# Nanobody mutations at a tryptophan-bearing surface of a cupin domain

A tryptophan on a β-strand, with a second tryptophan and several acidic side chains nearby, distinguished this site on a cupin domain-containing protein from Actinomycetes. All structures and binding effects described here were computed, and none was measured.

Target sequence: MSTALRTASRSFVSSTATDVGLWEAHPGTDVDVESDEVFVVLTGAGSVSFEDGSSIALRPGVLVRLHEGDRTTWAVAERLRKLYIA

Starting nanobody (VHH): EVQLVESGGGLVQPGGSLRLSCAASDYDPSIHLVGWYRQAPGKGREFVAAILSSGRTNYADSVKGRFTISRDNSKNTVYLQMNSLRAEDTAVYYCAARYRGSHFDYYWGQGTQVTVSS

Co-folded model of the target and the binder:
């Protein structure tokens, strides 16, 4: 049984074309479908997995690029914070 | 702020069809996606389908080929056409919307019950 992610976010700059902000999630697992985005992990730990079975370990300093349409599974092990450009 | 209202749930026999609607008020063009999740009794919430602002779609493997998500921009309404329904599709179906970058920060509807039973 997976626990849905509890999250919060704060946008610094937002337009119809671009959003820049902070996001955090508490431990848990959930599924999303992505927009084009780049993010860097600020704190925390977890993973993001993709439809092809690949995954990326998330920890401070990790930079990730997400592509529109990707279905992802996020598993947060330690409260995760990211700075994103989307 | 976007608000979502689901409709179209009901009781249907296996093999039957239903169409769910999700009407959005105060449509915001910066919304990244509108999607459907479902929750069966005693189970966690499960992704079903999403339609992105670009028009691209994604489906959970369990529903591919049976469900189709679509959007009517003139009505700010997203539809989930559910064909070849099975007992395991029984659940409360929730419409959800979110913005770019804010993973899992969904605006949720109240849900509509779908029951597949002979």
């Amino acid at each position: 049984m997976s626990t849905a992610l509890r999250t919060a976010s704060r946008s610094f700059v937002s337009s119809t074309a671009t959003d820049v902000g902070l996001w955090e999630a508490h431990p848990g697992t959930d599924v999303d479908v992505e927009s084009d985005e780049v993010f860097v992990v600020l704190t925390g730990a977890g993973s993001v997995s993709f439809e092809d079975g690949s995954s990326i370990a998330l920890r401070p300093g990790v930079l990730v690029r997400l592509h529109e349409g990707d279905r992802t599974t996020w598993a947060v092990a330690e409260r995760l914070r990211k700075l994103y450009i989307a | 702020e976007v608000q979502l209202v689901e409709s179209g749930g009901g009781l249907v026999q296996p093999g039957g069809s239903l169409r769910l609607s999700c009407a959005a008020s105060d449509y915001d063009p910066s919304i990244h996606l509108v999607g459907w999740y479902r929750q069966a009794p005693g189970k966690g919430r499960e992704f079903v389908a999403a339609i992105l602002s670009s028009g691209r779609t994604n489906y959970a493997d369990s529903v591919k080929g049976r469900f189709t998500i679509s959007r009517d921009n003139s009505k700010n309404t997203v539809y989930l056409q559910m064909n070849s329904l099975r007992a395991e599709d029984t659940a409360v179906y929730y419409c959800a919307a979110r913005y770019r970058g804010s993973h899992f920060d969904y605006y949720w509807g109240q849900g509509t019950q779908v029951t597949v039973s002979s």

Residues were numbered sequentially along each chain, without an antibody numbering scheme. Initially, the binder's CDR3 lay against target W23, D32 and W74, while CDR2 met target E68 and R71. Each candidate was made from the baseline, the best design up to that point, and compared with it. All mutations were in the binder.

## R98→L and G101→N

With R98→L and G101→N in CDR3, predicted binding was much weaker. R98 had formed salt bridges with target D32 and E34, and the G101 backbone had hydrogen-bonded to target K82. Leucine could not pair with those acids, a plausible cost, but no reliable pose emerged to show what had happened.

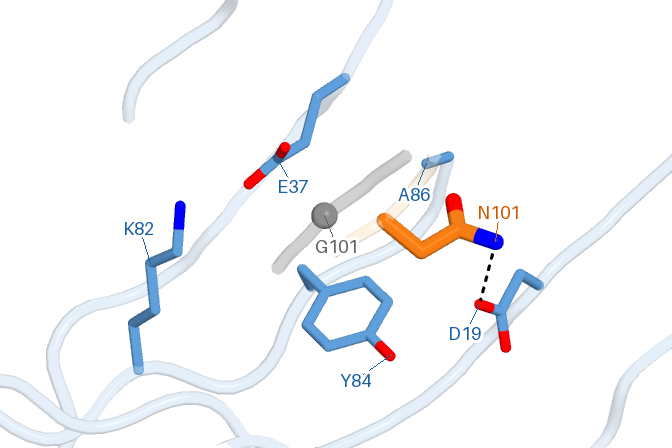
G101→N near target D19, K82 and Y84, with the old side chain gray, the new one orange and target residues blue. Dashes in these pictures mark polar contacts in a single prediction; only those that persist from model to model count as bonds in the text.

## D105→I and Y106→I

Predicted affinity decreased sharply with D105→I and Y106→I. These CDR3 residues had hydrogen-bonded to the target, D105 to T7 and S9, and Y106 to D32. Isoleucine side chains offered no such bonds, and the candidate could not be placed with confidence.

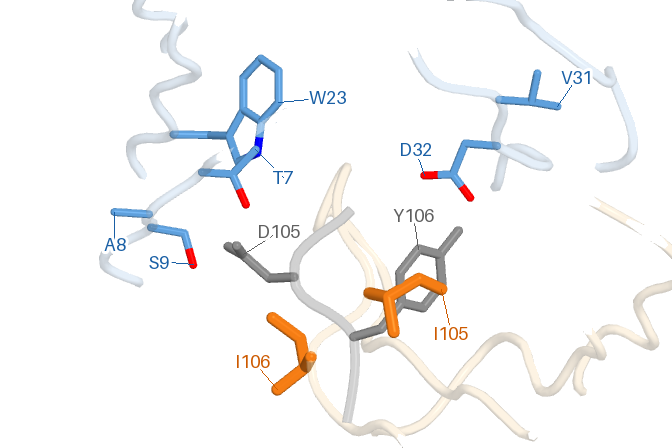
D105→I and Y106→I laid onto the earlier pose, near target T7, S9 and D32.

## R100→H and D105→G

The candidate carrying R100→H and D105→G ranked far worse. In CDR3, R100 had reached the backbone of target S15 and T16 and rested against A17, S35 and A86. Histidine had less reach and glycine removed the carboxylate, but the uncertain pose left the cause unresolved.

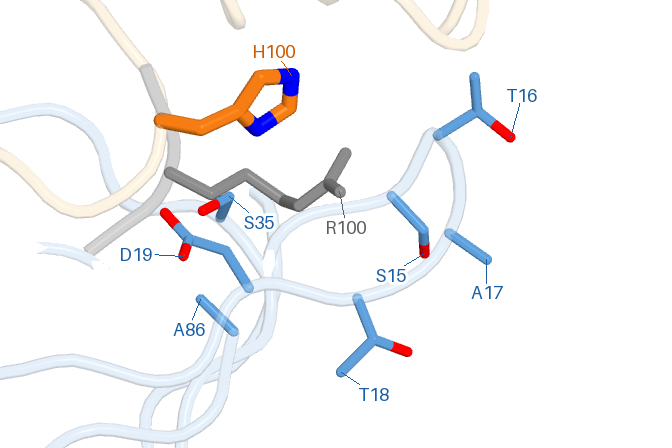
R100→H near target S15, T16, A17 and A86.

## S54→R and H103→M

S54→R in CDR2 and H103→M in CDR3 greatly reduced predicted binding. S54 had hydrogen-bonded to target E68. H103 had lain against target W23 and W74 while bonding to E34 and K82, a dual role that methionine probably could not fill. No dependable pose was obtained, and either mutation could have been responsible.

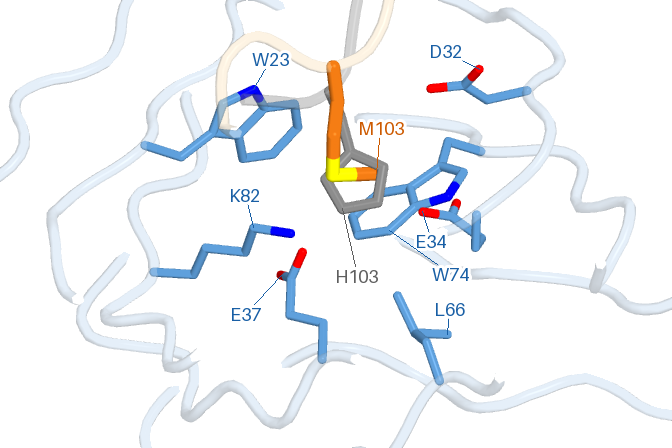
H103→M among target W23, E34, W74 and K82.

## D105→E and Y106→F

Predicted binding was weaker with D105→E and Y106→F. Glutamate kept the charge but lengthened the side chain facing target T7 and S9, while phenylalanine lacked the hydroxyl available to target D32. Although both mutations were conservative, the binding geometry became uncertain.

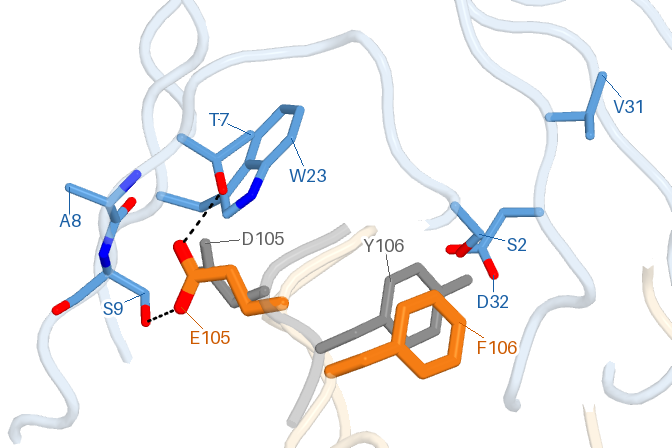
D105→E and Y106→F near target T7, S9 and D32.

## S30→R and F104→L

S30→R and F104→L left predicted binding essentially unchanged. Either residue at CDR1 position 30 only grazed the target. In CDR3, leucine kept F104's packing against target L5, D30, D32 and W74 and its backbone bond to D32, but lost T7, W23 and V31. Binder H103 gained contacts with target E37 and K82 while losing others, which may have compensated. The starting design remained the baseline.

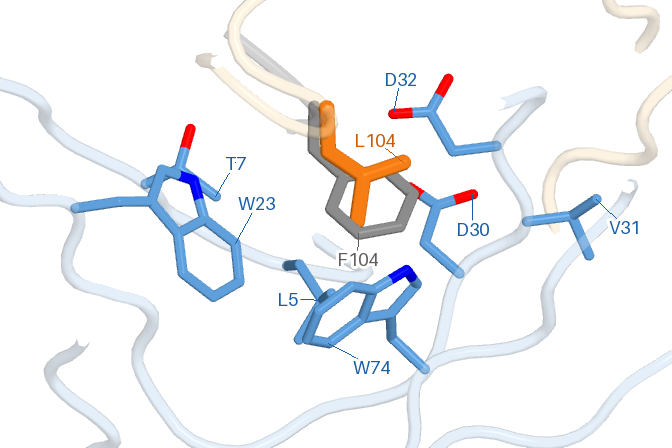
F104→L among target L5, W23, D32 and W74.

## D105→M and Y106→R

The pair D105→M and Y106→R ranked worse. Methionine was a poor substitute for hydrogen bonding to target T7 and S9. Arginine could in principle have paired with target D32, but no trustworthy pose supported this.

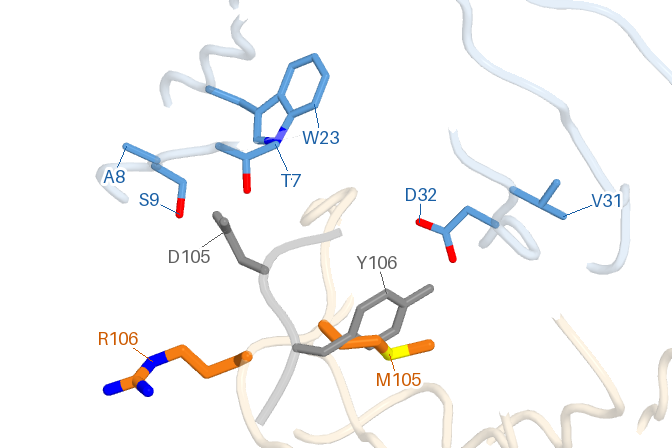
D105→M and Y106→R laid onto the earlier pose, near target T7, S9 and D32.

## F104→I and D105→Q

The modelled interface deteriorated with F104→I and D105→Q. Isoleucine still met target D30, D32 and W74 but, unlike leucine, missed L5, perhaps because it branches close to the backbone. Glutamine made no lasting contact in place of the bonds to target T7 and S9.

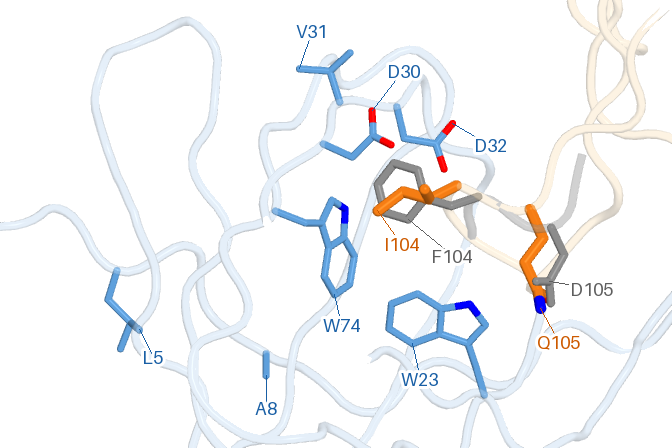
F104→I and D105→Q near target L5, D32 and W74.

## R100→Q and F104→V

R100→Q and F104→V decreased predicted affinity. Glutamine retained none of R100's contacts, and valine merely brushed target T7, S9 and W23, suggesting that it was too small to replace the ring. Binder R98 and H103 also lost their polar links to target E34.

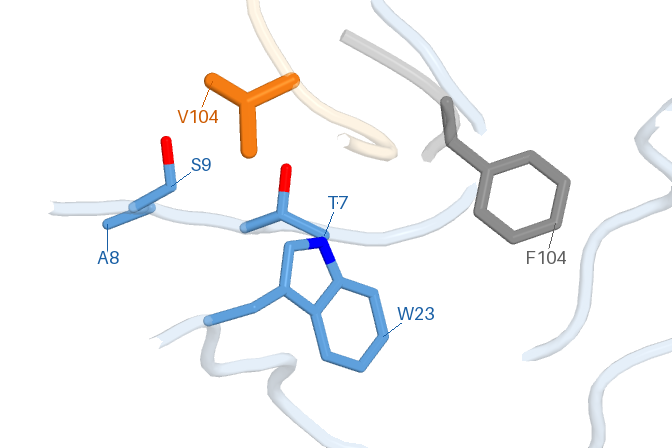
F104→V near target T7, S9 and W23, with the old binder laid onto the new pose.

## S30→T and F104→R

With S30→T and F104→R, predicted binding was reduced. Binder S30 had hardly reached the target, so placing a charge where F104 had packed against target L5, W23 and W74 was the likelier cause, although the pose was too uncertain to confirm it.

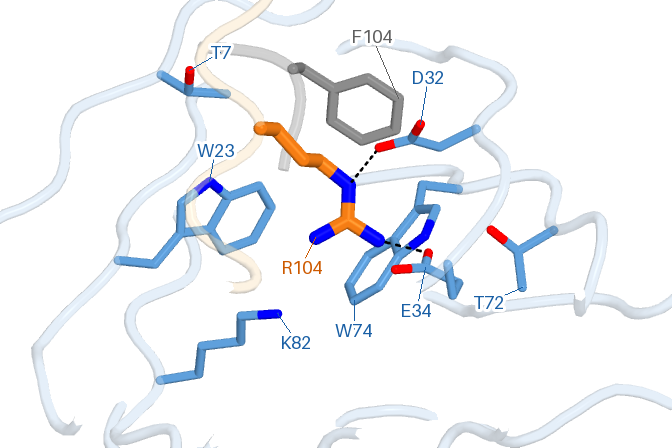
F104→R near target W23, D32 and W74.

## H32→F and G101→M

H32→F in CDR1 and G101→M in CDR3 made predicted binding much stronger. Histidine had bonded to the backbone of target V33 and S35, whereas phenylalanine packed against E34, S35 and E68. Methionine exchanged glycine's backbone bond to target K82 for packing against D19 and A86. The added nonpolar surface apparently outweighed the lost polar contacts, including binder R98's salt bridge to target E34, though neither mutation was tested alone. This candidate became the baseline.

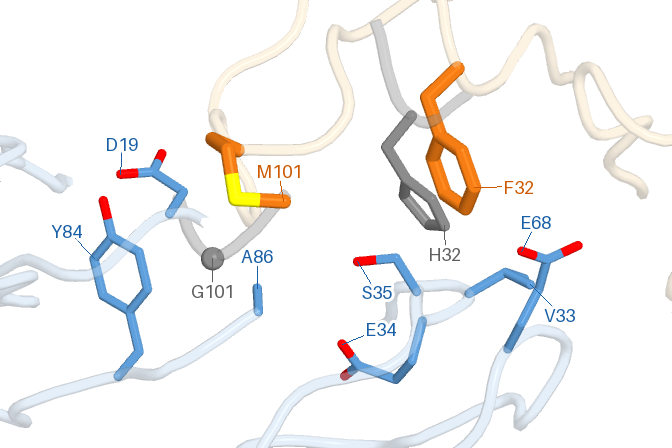
H32→F and G101→M near target D19, E34, S35, E68 and A86.

## F32→Y and F104→W

Enlarging both rings through F32→Y and F104→W gave a candidate that ranked far worse. Tyrosine kept target S35 and E68 but lost E34. Tryptophan left F104's site for target Y84, and binder H103 came away from target W23, suggesting that the bulkier ring did not fit.

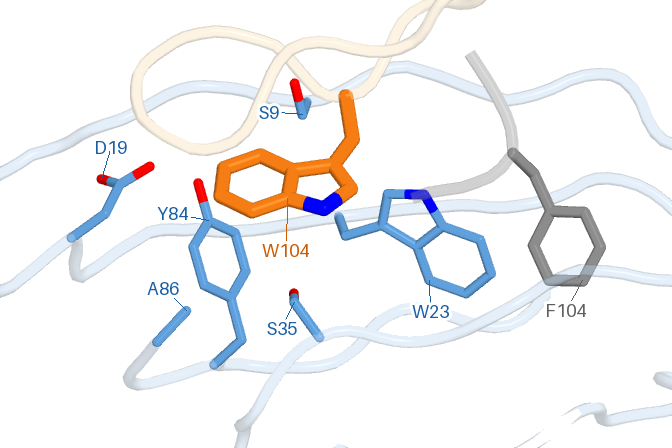
F104→W near target W23 and Y84, with the old binder laid onto the new pose.

## F104→L and D105→R

Predicted affinity fell steeply with F104→L and D105→R, and no credible pose remained. Leucine had been tolerated earlier, albeit in another background, which cast suspicion on the charge reversal. However, D105 only skimmed target T7 in this baseline, so its contacts did not explain the loss.

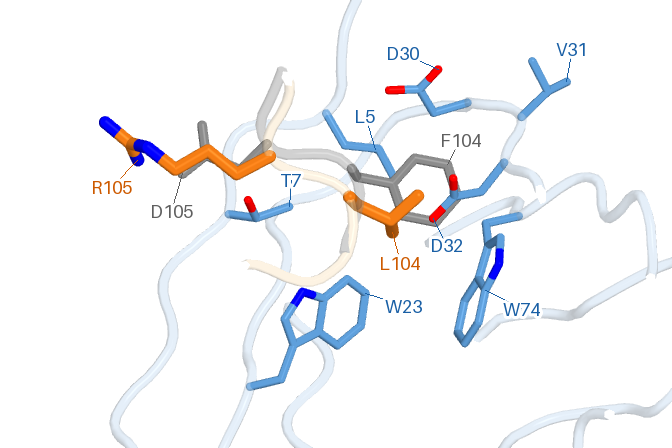
F104→L and D105→R near target T7, W23 and W74.

## L52→I and F104→N

L52→I and F104→N caused a large deterioration of the modelled interface. In CDR2, isoleucine kept target E68 but lost V33, and binder S54 and N58 lost hydrogen bonds. Asparagine moved away from the tryptophans toward target T7 and A8 and bonded to S9, consistent with a small polar group being unsuited to F104's site.

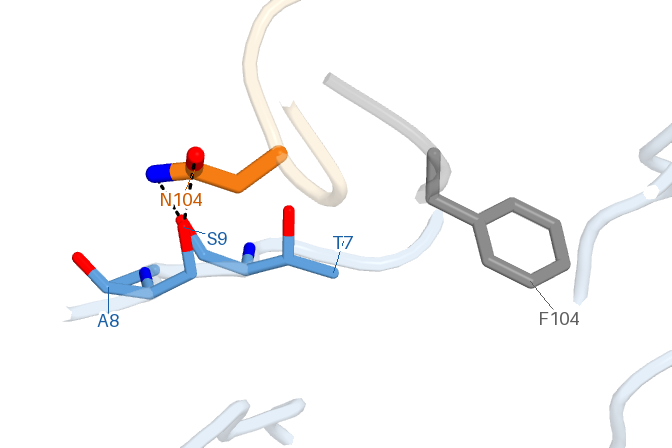
F104→N near target T7, A8 and S9, with the old binder laid onto the new pose.

## Y59→D and Y106→F

Predicted binding improved with Y59→D in CDR2 and Y106→F in CDR3. Position 59 kept its backbone bond to target R71, while phenylalanine retained the packing against target D32 without tyrosine's hydrogen bond. The contacts did not account for the gain, though an acid near R71 may have helped electrostatically. Y106→F had fared differently alongside D105→E, suggesting that its partner or background mattered. Both mutations entered the baseline.

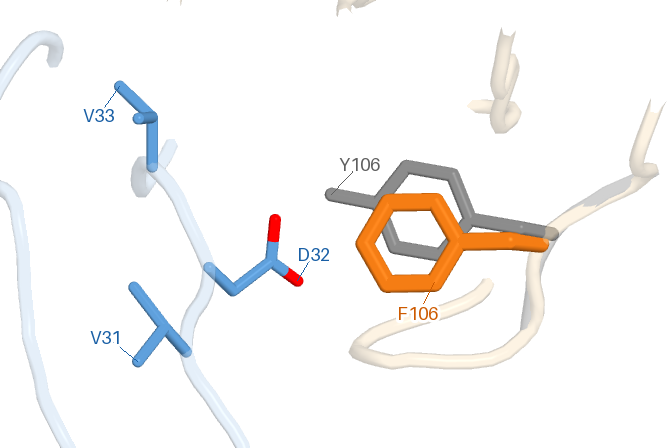
Y106→F beside target V31, D32 and V33.

## F32→L and L33→M

The CDR1 mutations F32→L and L33→M left predicted binding far weaker. Leucine made only glancing contact with target S35 where the ring had covered E34, S35 and E68, and methionine lost L33's close packing on target V33. Binder M101 and F106 also lost packing, so the loosening seemed to extend into CDR3.

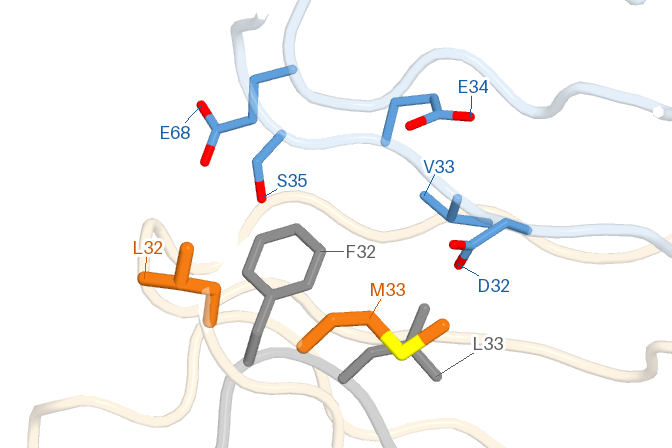
F32→L and L33→M near target V33, E34, S35 and E68.

## The resulting design and the preferences of the site

The best design carried H32→F, Y59→D, G101→M and Y106→F. It ranked far better than the start, and its interface was predicted with confidence.

Final sequence: EVQLVESGGGLVQPGGSLRLSCAASDYDPSIFLVGWYRQAPGKGREFVAAILSSGRTNDADSVKGRFTISRDNSKNTVYLQMNSLRAEDTAVYYCAARYRMSHFDFYWGQGTQVTVSS

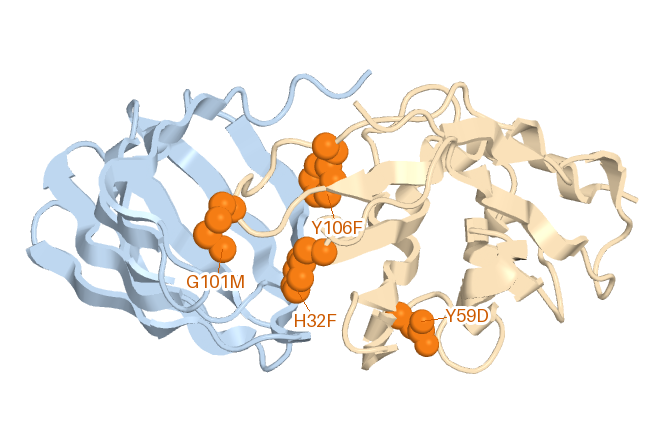
The whole final complex, with the target pale blue, the binder pale orange and side chains differing from the start as orange spheres.

Because mutations came in pairs, preferences at individual positions remained inferences. The predictions favored a medium-sized hydrophobic residue at binder position 104, preferably phenylalanine, against target L5, W23 and W74. They also favored retaining H103, which combined packing with hydrogen bonds, and R98, which paired with target D32. Around this core, they favored phenylalanine at binder position 32 over target E34, S35 and E68, methionine at 101 against target D19 and A86, and leucines at 33 and 52 on target V33. The CDR2 hydrogen bonds to target E68 and R71 persisted in the best design, and aspartate at 59 was favored together with phenylalanine at 106.

The predictions argued against small, β-branched, polar, charged or oversized residues at binder position 104, and against disturbing the packing at 32 and 33. Every candidate that replaced R100 or D105 ranked worse, so the predictions favored keeping both.